# Nanobody designs against antibiotic biosynthesis monooxygenase

Target sequence: MIKVLIERVIAEGLEVPYEAAARNILQRAIQSPGYLFGESFIDMQRPNYRFVIVTWQNYHSWERWEQSPERRECLDAFAPLLLEEEKITLLEPL

Starting nanobody, numbered sequentially along its chain: QVQLQESGGGLVQAGGSLRLSCAASGSSIIGYSAGWYRQAPGKQREFVAISNPSGLLYAGSVKGRFTISRDNAKNTVYLQMNSLEPEDTAVYYCNVSRGDRIYWGQGTQVTVSA

Computed backbone of the complex, before any changes:
Amino acid sequence: MIKVLIERVIAEGLEVPYEAAARNILQRAIQSPGYLFGESFIDMQRPNYRFVIVTWQNYHSWERWEQSPERRECLDAFAPLLLEEEKITLLEPL
Amino acid sequence: QVQLQESGGGLVQAGGSLRLSCAASGSSIIGYSAGWYRQAPGKQREFVAISNPSGLLYAGSVKGRFTISRDNAKNTVYLQMNSLEPEDTAVYYCNVSRGDRIYWGQGTQVTVSA
Repeated sequence: MIKVLIERVIAEGLEVPYEAAARNILQRAIQSPGYLFGESFIDMQRPNYRFVIVTWQNYHSWERWEQSPERRECLDAFAPLLLEEEKITLLEPL
Repeated sequence: QVQLQESGGGLVQAGGSLRLSCAASGSSIIGYSAGWYRQAPGKQREFVAISNPSGLLYAGSVKGRFTISRDNAKNTVYLQMNSLEPEDTAVYYCNVSRGDRIYWGQGTQVTVSA
């Protein structure tokens, strides 16, 4: 199993539409084979800094989702809400 | 790659109008979402207006005064700013985005004097 750390920096004033888009991409990811679990976090001192940690069965399951038309469609809704491209870090257990 | 260049900023008196342009080069922006953002000194960059395929979105502080538009034949995004107030003083940035890519311009200064 792997974890995917996703970091996003939201433009000020777009928090509500971001949270809606974040719920939508999560709902779509839940339907993808190999999805296991996800949690969303906010930086306590910088509320425009958002973090998502998702757990996938393996790298192949994540890669299939990451390259899917479904994720691309969700990203089109996200990109205008961000100040910079999302940062993705792939992690495996020690 | 998309490169963006803003223009049309300057000094204007309160109650005046300006039109900002954001010329894109390198690729057509057809199919991209486009937006305007602004940043005053010491503040975070804030959203002003977004035009995406599903519609238009404006910040509450500019709604009814500002209008985003685009001309795809000229590969250009516009911001018409009317009834300007001193609080609108900022550097204005345009961007375009598609998928996981975001392209920013370098900004144009707008200064609104009382």

All structures and binding effects described here are computed predictions, not measurements.

## R98K/D100W

In the starting binder, our first reference, CDR3 residue R98 grazes target D76, and D100 grazes target L75 and E85. What happens with lysine and tryptophan in their places?

Result: The design ranks far lower, and no reliable binding pose emerges. Tryptophan may be too bulky here, though the two replacements are not tested separately.

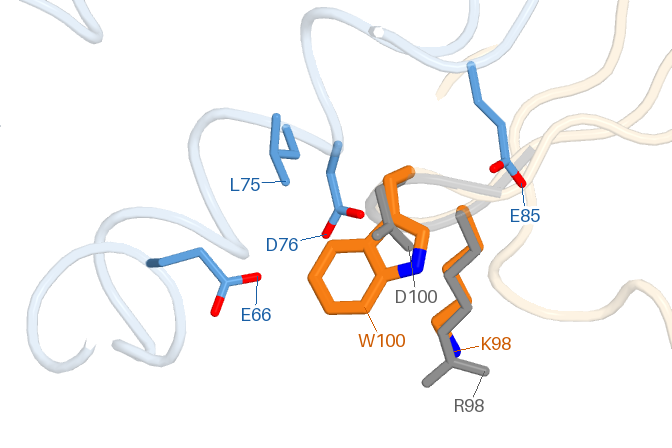
R98K/D100W near target E66, L75, D76 and E85, with old side chains gray, new ones orange and target residues blue. Each close-up shows one of several predicted models, with close polar atoms joined by dashes; a bond that most other predictions lack is treated as absent in the text.

## I50M

Binder I50, in CDR2, rests against target L14 and P80. How does methionine compare?

Result: It is inferior by the score. M50 keeps the P80 contact but loses L14, suggesting that a flexible, unbranched chain fits this hydrophobic patch less well.

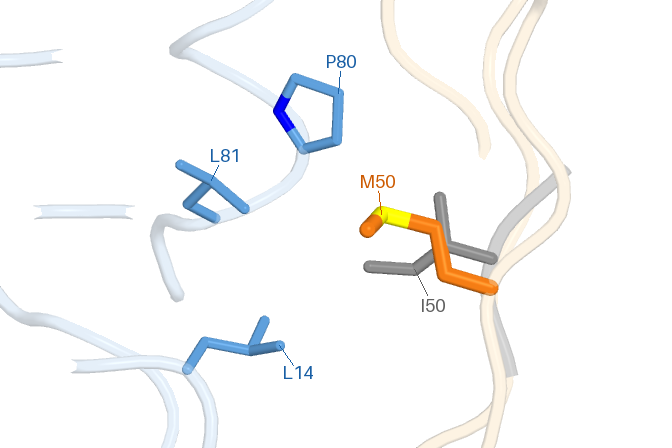
I50M beside target L14, P80 and L81.

## D100M/I102V

Binder D100 makes only glancing contacts, while I102 packs against target L82, E84 and E85 and forms a backbone hydrogen bond to E85. What does replacing both do?

Result: The pair ranks far lower and leaves the pose uncertain. Valine is one carbon smaller than isoleucine and may loosen the packing, but M100 could also be responsible.

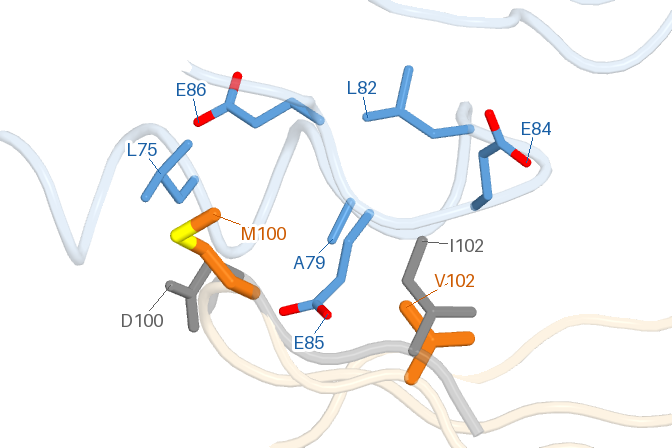
D100M/I102V near target L75, L82, E84 and E85.

## I50V/D100S/R101Y

Binder I50 covers target L14 and P80, D100 brushes L75 and E85, and R101 forms a salt bridge with E85. How does this triple replacement fare?

Result: By the score it is far inferior, with no dependable pose. Tyrosine cannot supply the salt bridge and valine offers less hydrophobic surface, so either could contribute.

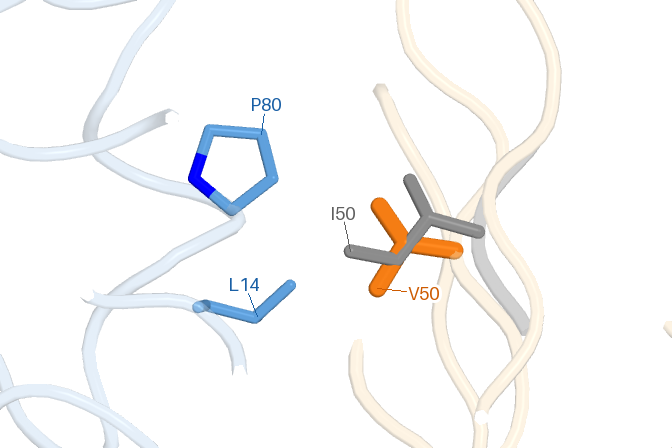
I50V beside target L14 and P80.

## S33E/I102V

Binder S33, in CDR1, sits against target P80, and I102 lies along L82, E84 and E85. What follows from adding a charge at the first and shortening the second?

Result: The ranking drops sharply, and the binder cannot be placed with confidence. Glutamate is a poor chemical match for a proline ring, although I102V is again a suspect.

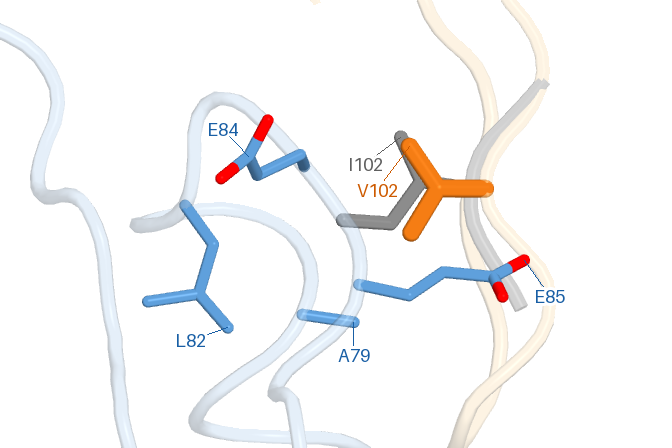
I102V overlaid on the reference pose, near target A79, L82, E84 and E85.

## N95D

Binder N95, at the base of CDR3, lightly touches target L82. Does exchanging its amide for an acid matter?

Result: Yes, the design ranks lower. D95 has no stable target contact, and a negative charge is probably unwelcome so close to a leucine.

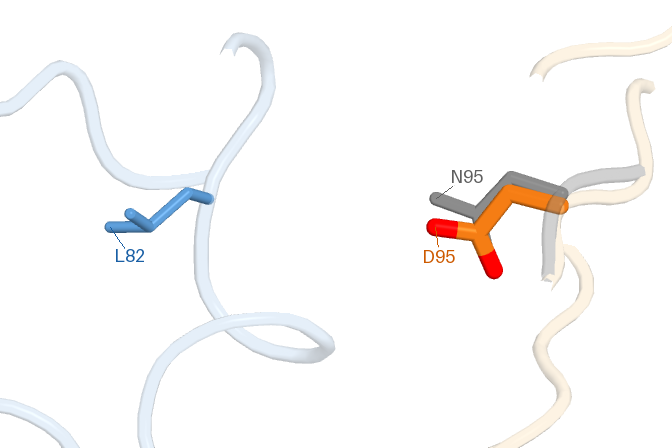
N95D near target L82.

## S33P/S97I/G99S

Binder S33 and S97 rest on target P80 and A79 respectively, and the G99 backbone hydrogen-bonds to target D76. What happens when all three grow?

Result: This design is far inferior by the score and has no trustworthy pose. Crowding or an altered CDR3 backbone could explain it, but no single replacement can be blamed.

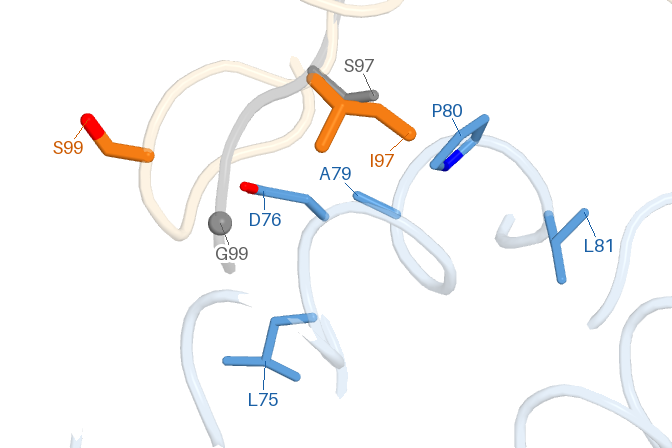
S97I/G99S overlaid on the reference pose, near target D76, A79 and P80.

## N52M

Binder N52, in CDR2, has no lasting contact with the target. What does methionine do here?

Result: It ranks higher, and N52M becomes part of the reference. M52 reaches target P80, and the added nonpolar packing probably explains the gain. Elsewhere, binder D100 now lies near the similarly charged target E66.

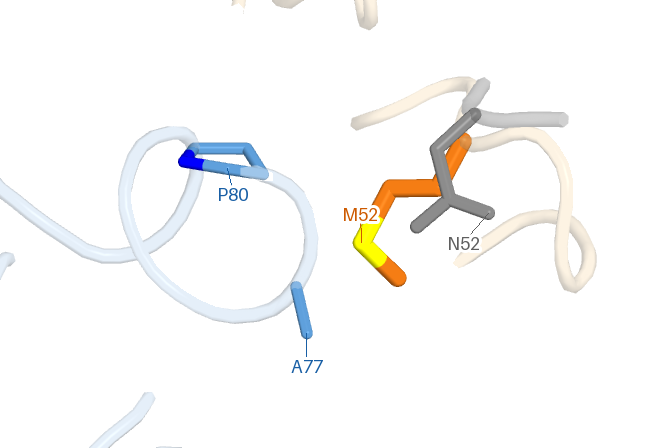
N52M near target A77 and P80.

## N95V/R98H/R101E

Binder N95 and R98 skim target L82 and D76 respectively, while R101 pairs with target E85. Where do valine, histidine and glutamate leave the design?

Result: It ranks far below the reference, without a credible pose. R101E puts an acid where E85 had a positive partner, a plausible cause that is not isolated from the other changes.

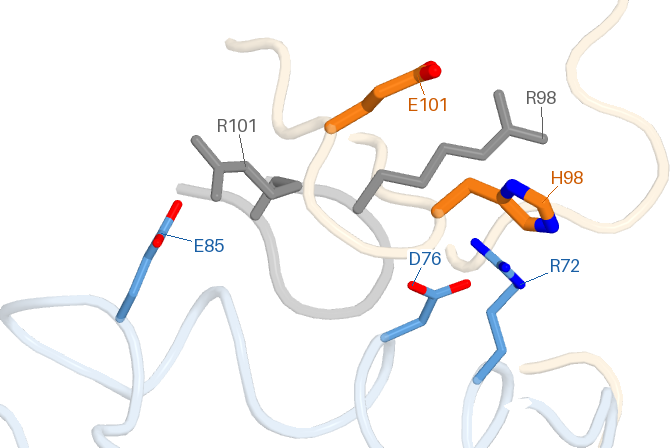
R98H/R101E near target R72, D76 and E85.

## L57W/D100P

Binder L57, in CDR2, just reaches target L14, and D100 sits near the negative charge of target E66. How do tryptophan and proline compare?

Result: The pair is superior by the score, and both join the reference. P100 packs against target L75, W57 makes no consistent contact, and binder S97 loses its packing on target A79. Trading charge repulsion for a compact nonpolar contact is a likely benefit, though W57 may also contribute.

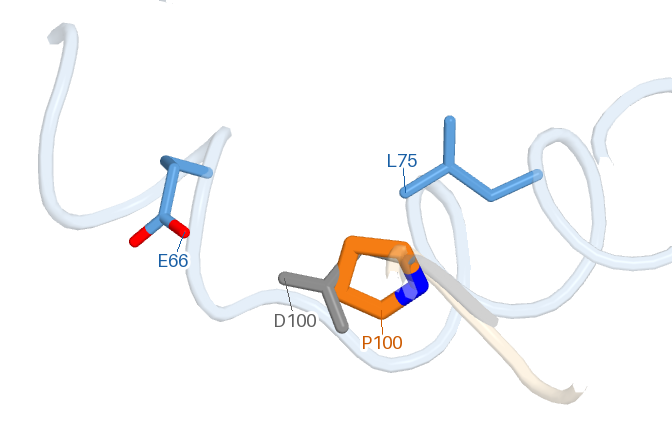
D100P near target E66 and L75.

## S97I/I102V

Binder S97 now only brushes target A79 and P80. I102 packs against A79, E84 and E85 and keeps its backbone bond to E85. What comes of enlarging one and trimming the other?

Result: The design ranks much lower, and its pose is unresolved. Both replacements have appeared in other low-ranking combinations, which suggests a tight fit around A79 without showing which matters more.

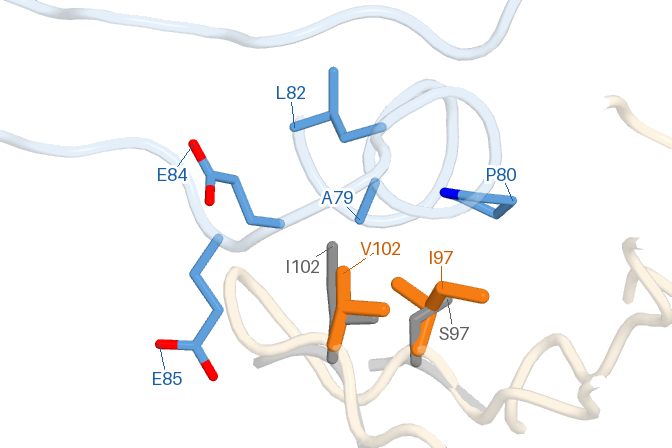
S97I/I102V overlaid on the reference pose, near target A79, P80, E84 and E85.

## A34P/W57L/P100I

Binder A34, in CDR1, and W57 have no persistent target contacts, while P100 lies against target L75. What is the effect of replacing all three?

Result: The combination is inferior by the score. P34 stays out of contact, L57 grazes target L14, and I100 still packs on L75. Target A79 gains packing from binder S97 and loses it from I102. These contacts do not explain the decline; proline's rigidity at position 100 or tryptophan's size at 57 may matter.

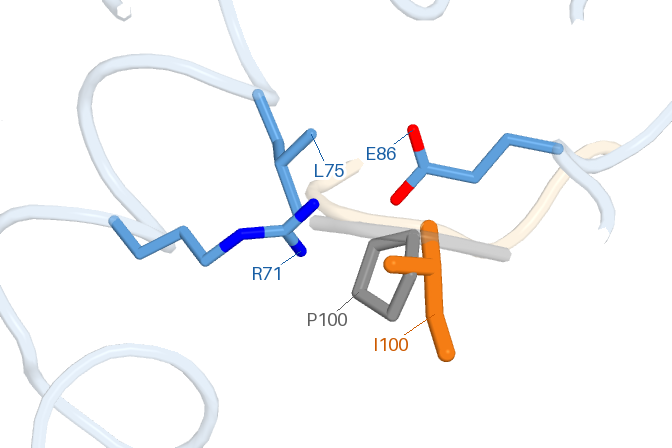
P100I near target R71, L75 and E86.

## M52R/P100W

Binder M52 contacts target P80, and P100 contacts target L75. How do arginine and tryptophan perform in these spots?

Result: They rank far lower, with no convincing pose. Arginine brings charge to a nonpolar contact, and tryptophan may crowd the loop, consistent with the earlier design carrying W100.

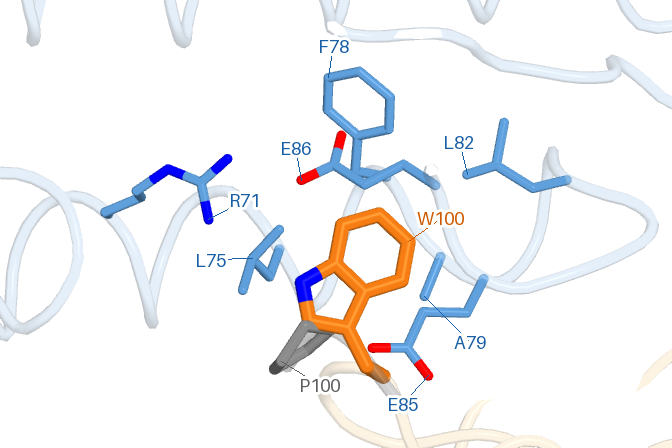
P100W near target L75, F78, A79 and L82.

## R98S/G99N

Binder R98 now sits near target R72, another positive charge, and the G99 backbone bonds to target D76. What does serine followed by asparagine do?

Result: The score marks this design as far inferior, and no clear pose is found. Any relief from repulsion may be outweighed by losing glycine, which allows backbone shapes that most residues disfavor.

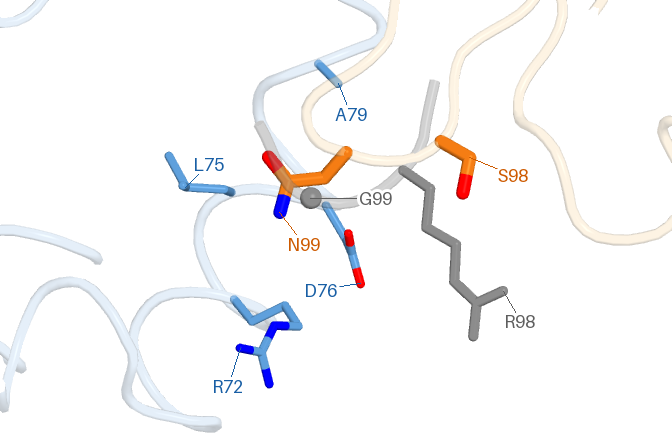
R98S/G99N near target R72, L75, D76 and A79.

## S97P/G99Q/R101P

Binder S97 skims target A79 and P80, G99 bonds to D76, and R101 pairs with E85. How does CDR3 respond to two more prolines and a glutamine?

Result: The design falls far lower in rank and lacks a reliable pose. The prolines may distort the loop, and both the glycine and the salt-bridging arginine are gone, so several explanations remain open.

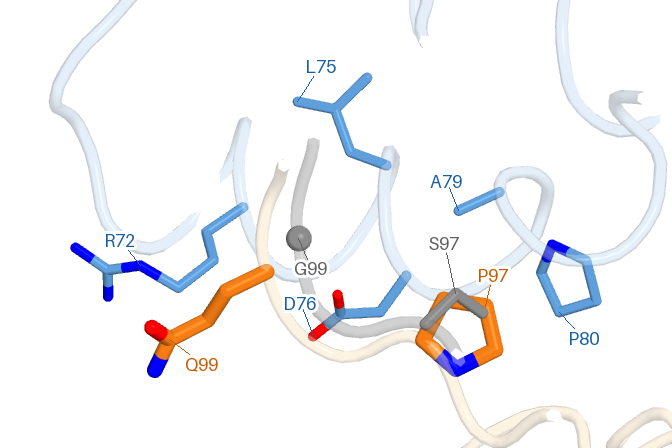
S97P/G99Q near target D76, A79 and P80.

## S33K/S97G

Binder S33 rests on target P80, and S97 lightly touches A79 and P80. What happens when one becomes lysine and the other loses its side chain?

Result: The pair is much inferior by the score, with the pose left in doubt. A long, charged side chain may suit P80 poorly, or the extra glycine may loosen CDR3.

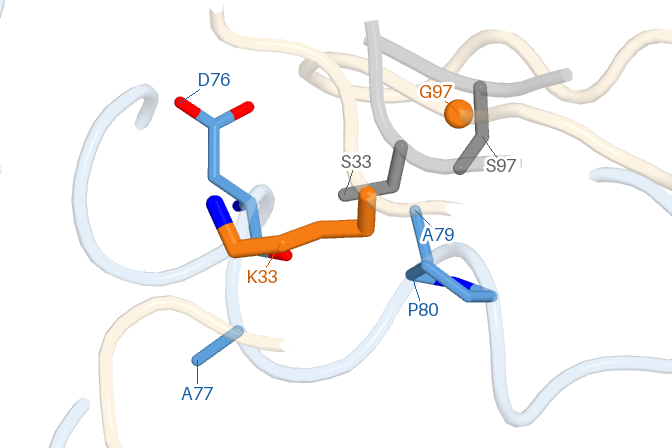
S33K/S97G near target D76, A77, A79 and P80.

## P100I/I102L

Binder P100 packs against target L75, and I102 against A79, E84 and E85. How do two other hydrophobic residues compare?

Result: They rank far lower and give no dependable pose. P100I appeared earlier in a design with a milder decline, so suspicion falls on leucine's different branching at position 102, although the accompanying replacements differ.

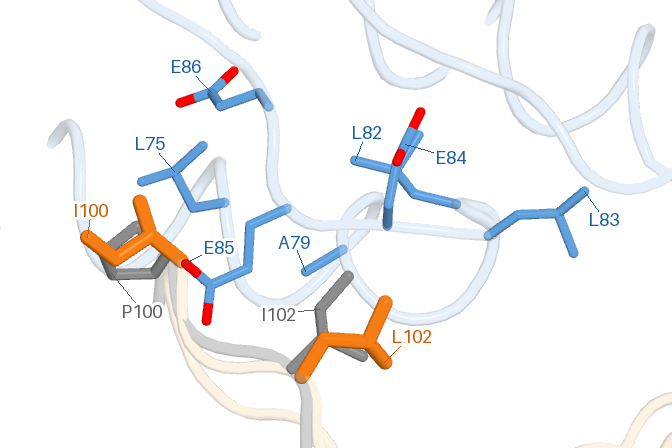
P100I/I102L near target L75, A79, E84 and E85.

## S33F/S97R/I102L

Binder S33 touches target P80, S97 brushes A79 and P80, and I102 lies along A79, E84 and E85. Where does this combination rank?

Result: It ranks far lower, and the binder has no well-defined placement. Two large side chains replace serines near P80 and may crowd it, while I102L could also disturb the fit.

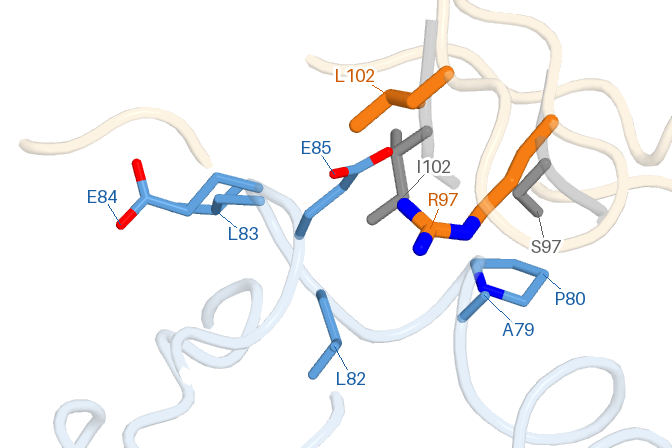
S97R/I102L near target A79, P80, E84 and E85.

## S33V/A34P/R98K

Binder S33 sits against target P80, A34 has no regular contact, and R98 is close to the positive target R72. What do valine, proline and lysine bring?

Result: This design is superior by the score and becomes the reference. V33 packs on P80, P34 makes no stable contact, and K98 grazes target D76. Binder W57 now packs against target L14, and S97 regains A79. A small nonpolar partner for P80 and less repulsion from R72 may both help, but the credit cannot be divided. A34P and R98K each appeared in a lower-ranking design, so neither guarantees a gain.

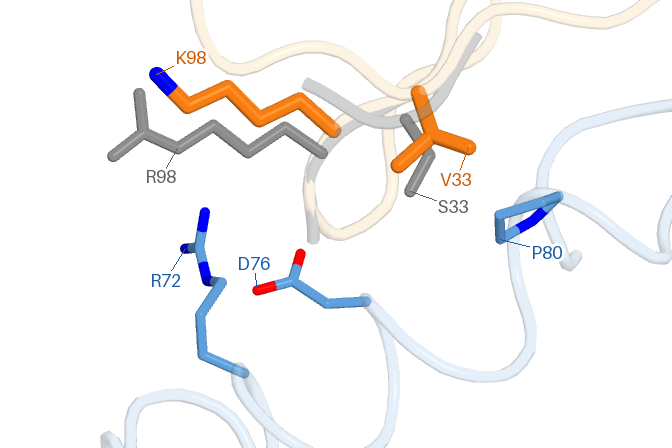
S33V/R98K near target R72, D76 and P80.

## The resulting design

The best design overall carries S33V/A34P/N52M/L57W/R98K/D100P. It ranks far higher than the start, and its predicted interface is moderately confident.

Final sequence: QVQLQESGGGLVQAGGSLRLSCAASGSSIIGYVPGWYRQAPGKQREFVAISMPSGLWYAGSVKGRFTISRDNAKNTVYLQMNSLEPEDTAVYYCNVSKGPRIYWGQGTQVTVSA

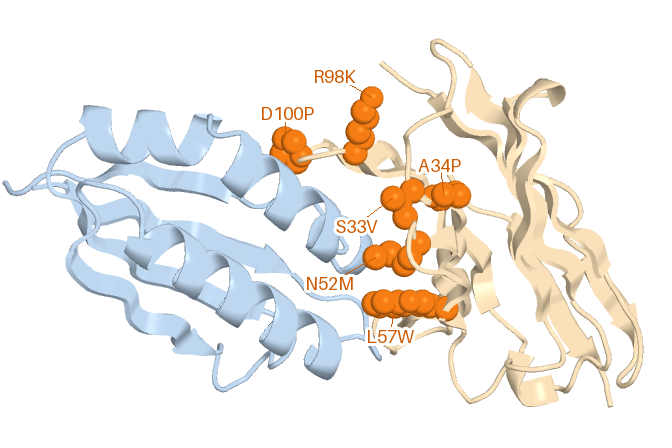
The final complex, with the target pale blue, the binder pale orange and side chains that differ from the start as orange spheres.

## What this target wants from a binder

The predictions favor nonpolar packing around target P80, supplied by binder V33, I50 and M52, with W57 covering target L14, P17 and L81. Methionine at 52 is the only gain shown by a single replacement, and isoleucine outranks methionine at 50. At position 33, valine appears in the best design, whereas glutamate, lysine, phenylalanine and proline appear only in far lower-ranking ones.

In CDR3, they favor neutral N95 over aspartate, small S97 against target A79, G99 for the backbone bond to D76, compact P100 against L75, and I102 along L82, E84 and E85. R101 also appears worth keeping, although its early salt bridge to E85 is not among the final contacts. Every design that replaces binder residue 97, 99, 101 or 102 ranks far lower, but always with other changes present.

The framework carries much of the remaining interface and is never varied. Binder Y37 and W104 hydrogen-bond to the backbone at target P80 and L83 respectively, R45 and F47 form backbone bonds with E12, and Q44 bonds to N48.

On these predictions, the changes to avoid are added charge beside target P80 or L82, tryptophan at binder position 100, and reshaping the side chain at 102, even to valine or leucine.